# Shaping an antibody interface against TsaE

The target is TsaE from *Orientia tsutsugamushi*, a protein involved in making the tRNA modification threonylcarbamoyladenosine. The modelled binding site covers a helix near its N-terminus, along with neighboring strands and loops. The binder is an antibody Fv, with residues numbered sequentially along each chain.

Target sequence: MVEIKLGNRSATKAFAQHLAVNLKPGSIVTFSGDLGAGKTFICREIIRTICGMNTIVSSPTFNVLQKYQADNFAIYHFDLYRLRDSSEIYELGIEDAWQQNICLIEWPELIEAIIPRPYISIRITMNANLERIISVVNLL

Starting heavy and light chains: VH: QVQLVQSGAEVKKPGASVKVSCKAFGYTFTYHAIHWVRQAPGQGLEWVGWIYPLNGVTNYAQKFQGRVTMTRDTSISTAYMELSRLRSDDTAVYYCARSDGIFGQLGIWGQGTMVTVSS VL: DIQMTQSPSSVSASVGDRVTIACRASESVSNFLNWYQQRPGKAPQLLIYAANKLQSGVPSRFSGSGSGTDFTLTINSLQPEDFATYYCQQFTFPPSTFGGGTKLEIK

Predicted starting complex, target first:
């Protein structure tokens, strides 16, 4: 586990870009932490870095899933906040997604047991000084 | 194995441009950012920028903004750095290096390309 | 830009000595701090990443410590091959910046 303190939006964007340029087809990244902590901002910056800076990134909150086409693969952006049963994720084609695509999963807690290893787990919290604390764990 | 091989030394006059190449071997070229770092004779290391070969997105140090262009040709797994309006203080060894993780660590380096700018 | 200040600029030491090299950032870089070794005429080589994580293949006599603004590279029991120049690098904020280097010379 590695902890990272990020004091502003530019630092958080730089972190997202560093993460993005080290992902590949088959990479899975989970994002946990409180509402408003910055999970969607980081996901948006990853998508724009990989798919192009002009990519329109919409929230997947109501549709649970948004797909973005890159070169020979896609990025699947999941927001599982409203999911009630882990079986619902199979209806969204998650098994196809994580074979040869990049998966960004916000609110992963309901499905953590079924995510294939290895994957990267990111937790985002705020400290008393309103700095973002990012915890990064490789789950093998 | 995994390696980066750079083009040969260049001698240029002030005001000219130089284009250095960096060919990747032994890994999937499009999955890692390529950084460019230079070192003037007897001096330390200076970051120039990076390119992400998958889509060609770049990030340049402010000092080089407007004078540097980074490109790539994914069909031959090669990254390029072009520096224009050369000055004598651009004389340096130019390295390409592969990004190997989320901390910006550079685990694989090319051998370096000496660029000499002299009148 | 984040300024990275290394000290000392050079150090003379003998084989078997313990050496420490300091690196200070002008503002917090958290643990986005990497260390490189450069032998004369060669490209840099990664030693330490994330402040304290040893790169694969690097001898255990090398270690890193620190977080935020103050970092240290330690070399225990110097070997002849350790006489080189050492650089710290931050990569939390663009542009990435390097320290000025510390040249380690044989006494």

The target helix presents Q17, H18, V21 and N22. Around it lie a strand carrying V2 to L6, a loop carrying K24 and P25, and a patch at T49 and I50. All structures and outcomes here are computed predictions, not measurements. Each trial modifies the best design so far, called the incumbent.

## Trial 1: heavy V57L

Heavy V57, in CDR-H2, only grazes target T49. The V57L variant's predicted affinity rises far above that of the start, making it the incumbent.

Leucine packs against target T49 and M53, probably because its extra length spans a gap that valine leaves open. Elsewhere, heavy I102 gains target F15, light F32 gains target L6, and light N31 hydrogen-bonds to the target's E3 backbone.

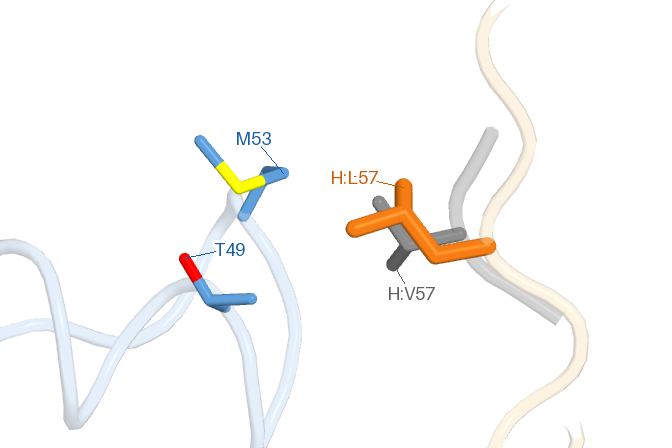
Heavy V57L, with the old side chain in gray, the new one in orange, and target T49 and M53 in blue. The close-ups each come from a single predicted structure, whose polar contacts are dashed; the text goes by what most predictions agree on, which may be fewer bonds.

## Trial 2: heavy H32Y and Y52R

Heavy H32, in CDR-H1, brushes target V21 and N22, while heavy Y52, in CDR-H2, rests against V21 and I50. Versus the incumbent, the H32Y/Y52R variant is predicted to be a much weaker binder.

No reliable bound arrangement emerges. Placing charged arginine against nonpolar side chains is a plausible cause, although this trial cannot separate the substitutions.

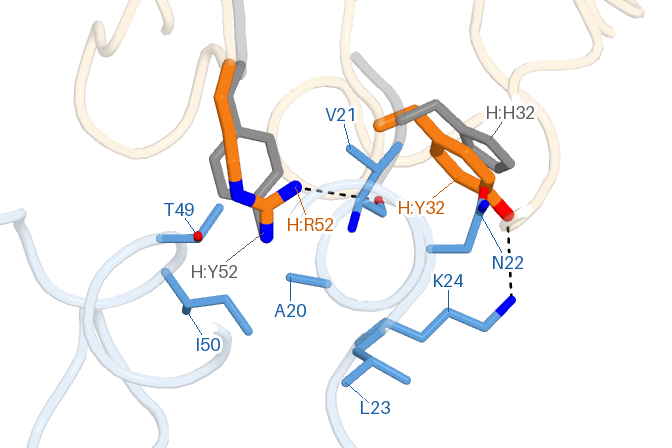
Heavy Y52R and H32Y, with target A20 to K24, T49 and I50.

## Trial 3: heavy H32Y and light N31K

Heavy H32Y, at the position skimming target V21 and N22, is now paired with light N31K in CDR-L1, where asparagine hydrogen-bonds to the target's E3 backbone. With this pair, the antibody is expected to bind more tightly, and both substitutions are carried forward.

Heavy Y32 packs against target K24, and light K31 against target V2. The pose shifts: heavy I102 gains a backbone hydrogen bond to target H18 and trades F15 for I120, and light S30 bonds to the E3 backbone. Heavy L54 and L57 lose target F73 and T49, respectively. Neither substitution can take sole credit, but tolerance of H32Y here points to Y52R as the problem in trial 2.

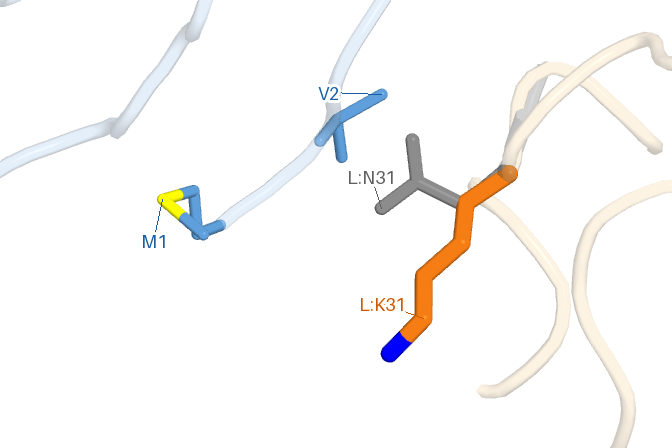
Light N31K beside target M1 and V2, with the old binder laid onto the new pose.

## Trial 4: heavy Y52R and light T92V

Heavy Y52 lies against target V21 and I50, whereas light T92, in CDR-L3, has no consistent partner on the target. Predicted binding with Y52R and T92V goes down sharply.

The antibody cannot be placed with confidence. Arginine at heavy 52 has now accompanied large losses in different pairings, which makes it the likelier cause. The effect of T92V remains unknown.

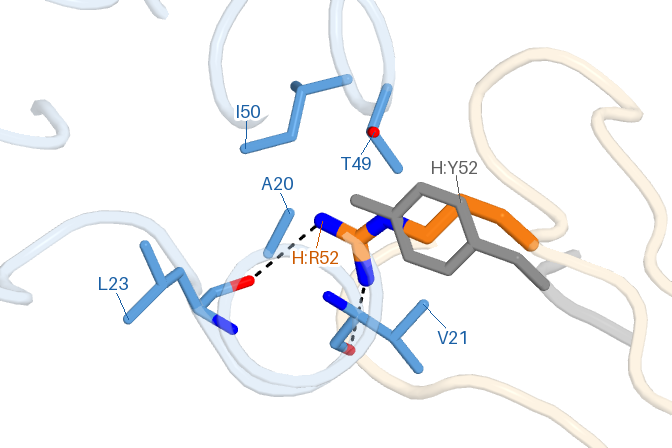
Heavy Y52R, with target A20, V21, L23, T49 and I50.

## Trial 5: heavy Y31K

Heavy Y31, in CDR-H1, covers target K24, P25 and F73. With Y31K, the antibody is expected to bind far less tightly.

The modelled complex is too uncertain to give new contacts. Tyrosine offers a flat surface suited to proline and the hydrocarbon stem of lysine. The substitution removes that surface and may add repulsion from the positive charge of target K24.

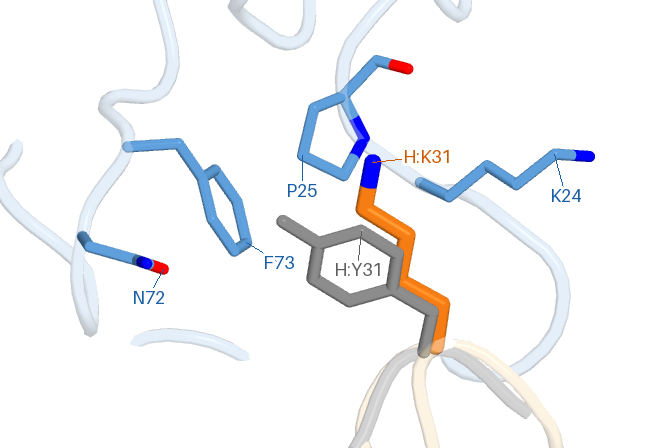
Heavy Y31K laid onto the earlier design's pose, with target K24, P25, N72 and F73.

## Trial 6: heavy Y52I and L57Y

Both positions lie in CDR-H2, where heavy Y52 meets target V21 and I50, and heavy L57 now leans on target Q17. The Y52I/L57Y variant's computed affinity sinks far below the incumbent's.

There is no dependable pose to inspect. Isoleucine may cover less surface than the ring it replaces, tyrosine may be too bulky at heavy 57, or both may apply.

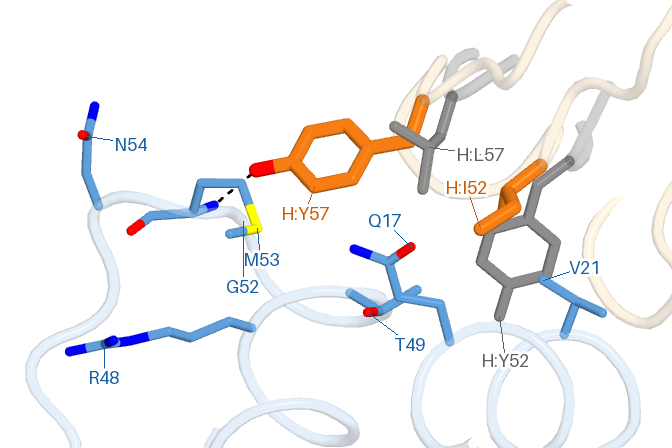
Heavy Y52I and L57Y among target residues including Q17, V21, T49 and M53.

## Trial 7: heavy I102R

Heavy I102, in CDR-H3, touches target I120 and hydrogen-bonds through its backbone to target H18. Against the incumbent, the I102R variant is modelled as much the weaker binder.

Its position on the target is unresolved. A long, charged side chain probably fits poorly where isoleucine meets a nonpolar surface, since burying a charge without a partner is costly.

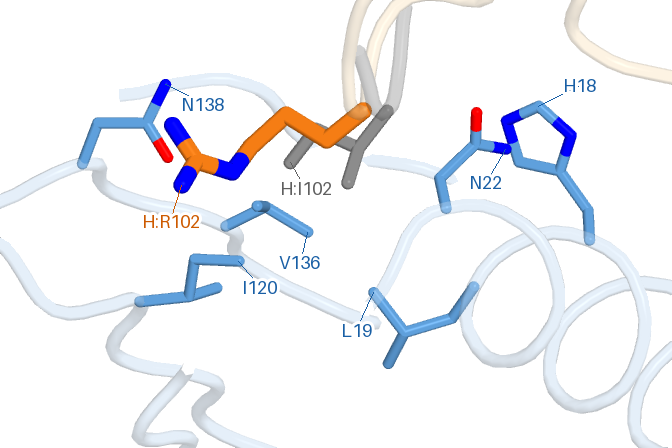
Heavy I102R laid onto the earlier design's pose, with target H18, L19, N22, I120, V136 and N138.

## Trial 8: heavy Y52V

Heavy Y52V alone replaces the ring that contacts target V21 and I50. Predicted binding falls steeply.

No trustworthy complex results, and this time the loss belongs to heavy 52 alone. Valine is hydrophobic, so that property appears insufficient. The patch probably needs the reach and broad face of tyrosine.

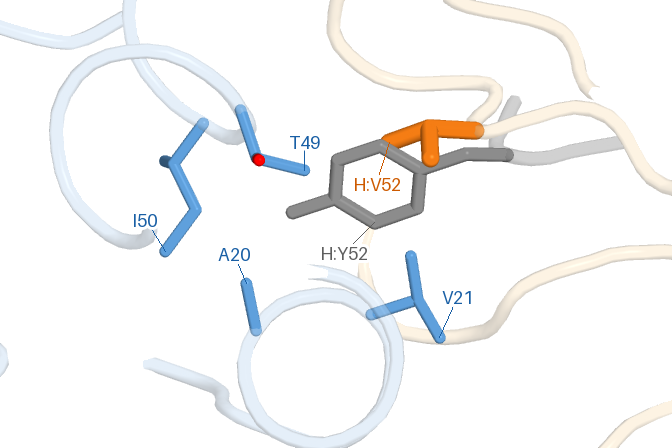
Heavy Y52V, with target A20, V21, T49 and I50.

## Trial 9: heavy S99E

Heavy S99, in CDR-H3, hydrogen-bonds to target N22. With S99E, the antibody is expected to bind more tightly, and this variant becomes the incumbent.

Glutamate hydrogen-bonds to target H18 as well as N22. Its longer side chain and carboxylate probably let it bridge these residues, which sit a helical turn apart. The backbone of heavy G101 also bonds to N22, and heavy I102 moves its packing from target I120 to N22.

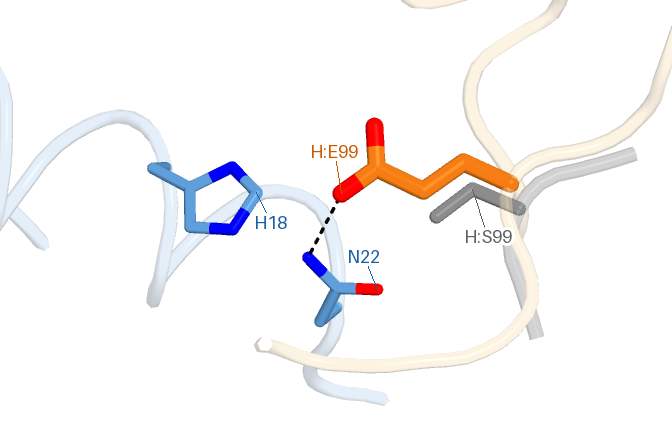
Heavy S99E, with target H18 and N22.

## Trial 10: heavy Y52L and light S30R

Heavy Y52 sits on target V21 and I50, and light S30, in CDR-L1, hydrogen-bonds to the target's E3 backbone. The Y52L/S30R variant's predicted affinity drops far below the incumbent's.

The prediction settles on no convincing pose. The loss matches the other replacements of heavy Y52, so it says little about whether light S30R is harmful by itself.

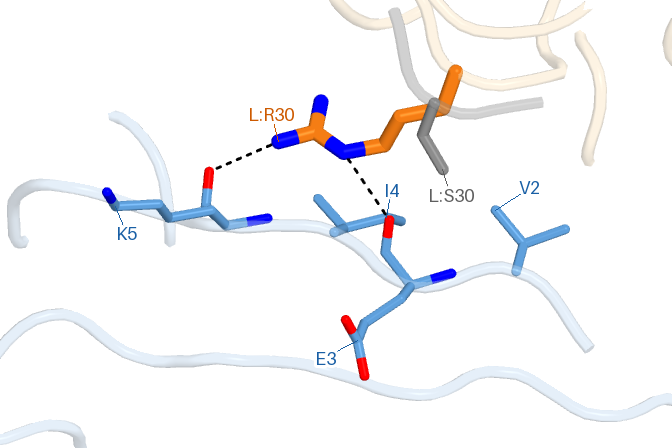
Light S30R, with target V2, E3, I4 and K5.

## Trial 11: heavy D100T

Heavy D100, in CDR-H3, makes only glancing contact with target N22. Versus the incumbent, the D100T variant is predicted to be by far the weaker binder.

Threonine makes no lasting target contact. Heavy G101 loses its backbone hydrogen bond to target N22, heavy W50 loses target Q17, and light F93 loses target L6. Aspartate's own contact does not explain so large an effect, but it may help hold the loop in shape.

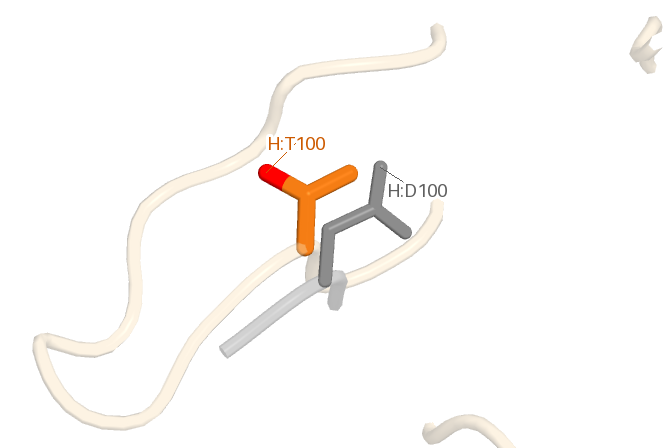
Heavy D100T, with no target residue near enough to be drawn.

## Trial 12: heavy I102T

Heavy I102 now packs against target N22 while its backbone bonds to target H18. With I102T, the antibody is expected to bind much less tightly.

Threonine still touches N22, but its backbone bond to H18 is gone, and the light T92 backbone bonds to that histidine instead. Taken with I102R, this suggests that heavy 102 needs nonpolar bulk to seat the loop against the helix.

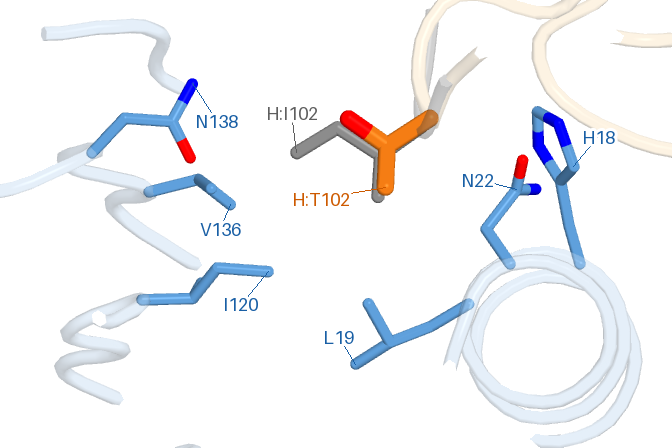
Heavy I102T, with target H18, L19, N22, I120, V136 and N138.

## Trial 13: heavy A33K

Heavy A33, in CDR-H1, places its methyl group against target V21. The A33K variant's modelled affinity sinks far beneath the incumbent's.

Lysine still contacts V21, but heavy W50 loses target Q17 and V21, and heavy Y52 loses target I50. The long side chain probably crowds a space where alanine lets these aromatic neighbors approach the target.

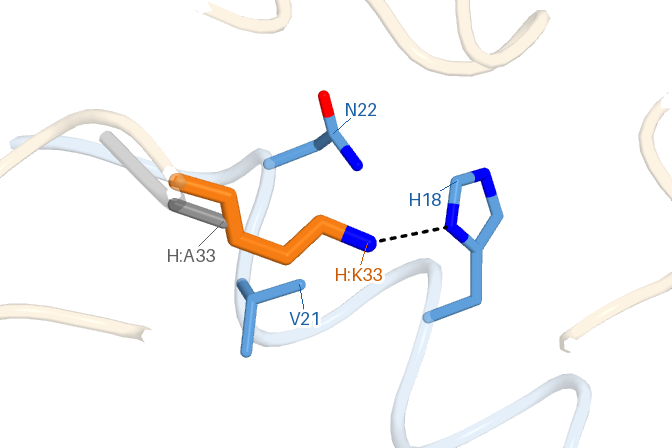
Heavy A33K, with target H18, V21 and N22.

## Trial 14: heavy Y31D

In the incumbent, heavy Y31 rests on target K24 and P25. The Y31D variant is predicted to be a far weaker binder.

Aspartate keeps K24 but loses P25. Heavy W50 also loses target Q17, while the light T92 backbone gains a hydrogen bond to target H18. Both charges have now fared badly at heavy 31, suggesting that ring packing matters more than complementing the target's lysine.

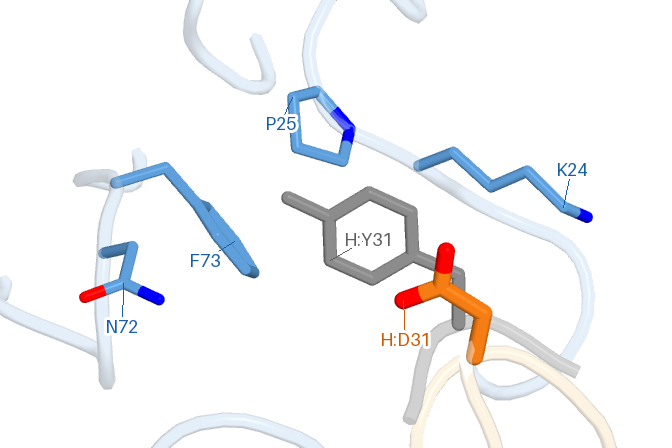
Heavy Y31D, with target K24, P25, N72 and F73.

## Trial 15: heavy Y32T

Heavy Y32 is by now only lightly in touch with target K24. Predicted binding with Y32T goes down, though less drastically than with Y31D.

Threonine grazes target V21 and N22, and heavy W50 and L57 both lose target Q17. Tyrosine may therefore help indirectly, by supporting the arrangement of the heavy-chain loops.

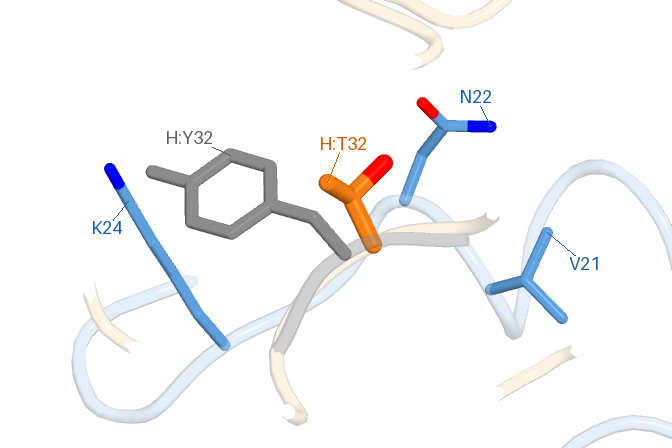
Heavy Y32T, with target V21, N22 and K24.

## Trial 16: heavy Y31D and E99G

Heavy Y31 contacts target K24 and P25, and heavy E99 hydrogen-bonds to target H18 and N22. With Y31D and E99G, the antibody is expected to bind far less tightly.

Aspartate retains only K24, and glycine merely skims N22. Heavy I102 moves from target N22 to L19 and I120, while heavy W50 and L57 lose target Q17. Removing glutamate's hydrogen bonds plausibly hurts, but Y31D alone already causes a large predicted loss, so the share due to E99G is unclear.

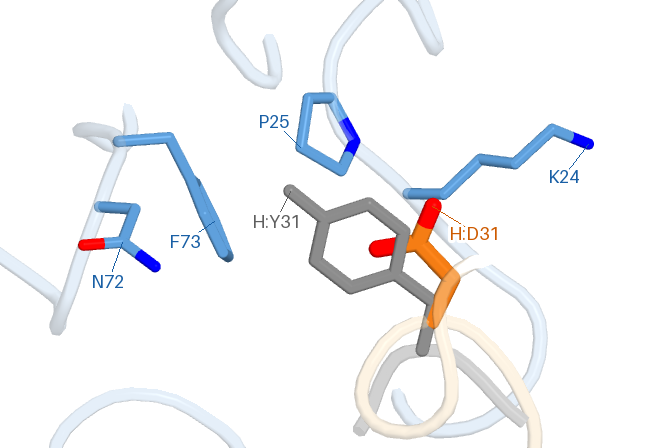
Heavy Y31D beside target K24, P25, N72 and F73.

## The resulting design

The best design overall comes from trial 9 and carries heavy H32Y, V57L and S99E with light N31K. It is predicted to bind far more strongly than the start, and its interface is modelled with confidence.

Final heavy and light chains: VH: QVQLVQSGAEVKKPGASVKVSCKAFGYTFTYYAIHWVRQAPGQGLEWVGWIYPLNGLTNYAQKFQGRVTMTRDTSISTAYMELSRLRSDDTAVYYCAREDGIFGQLGIWGQGTMVTVSS VL: DIQMTQSPSSVSASVGDRVTIACRASESVSKFLNWYQQRPGKAPQLLIYAANKLQSGVPSRFSGSGSGTDFTLTINSLQPEDFATYYCQQFTFPPSTFGGGTKLEIK

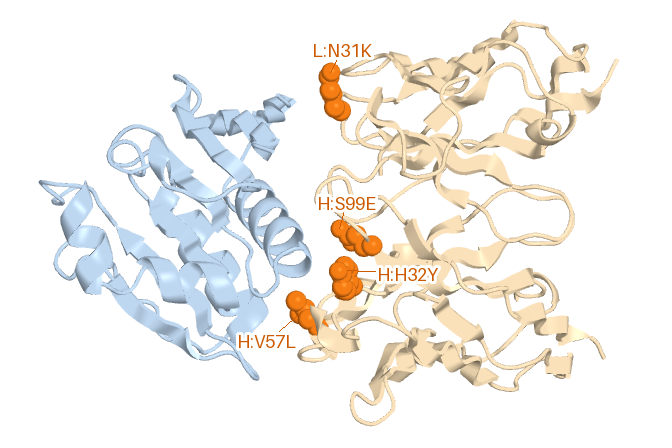
The whole final complex, with the target in pale blue, the binder in pale orange, and side chains that differ from the start as orange spheres.

## What the predictions favor against TsaE

At target H18 and N22, the predictions favor hydrogen bonds from CDR-H3, supplied by glutamate at heavy 99 and the backbones of heavy G101 and I102. They also favor keeping isoleucine at heavy 102 and aspartate at heavy 100, even though the latter hardly meets the target.

Around this polar center, they favor close packing: tyrosine at heavy 31 against target K24 and P25, tyrosine at heavy 52 against target V21 and I50, and a small alanine at heavy 33 that seems to leave room for heavy W50. Leucine is preferred to valine at heavy 57, and tyrosine to threonine at heavy 32.

Light S30, K31 and F32 line the target's N-terminal strand, light F91 meets target H18, and light F93 covers target L6, A14 and F15, although no trial isolates their contributions.

The predictions argue against charged residues at heavy 31, 33 or 102, threonine at heavy 100 or 102, and removing the aromatic ring at heavy 52.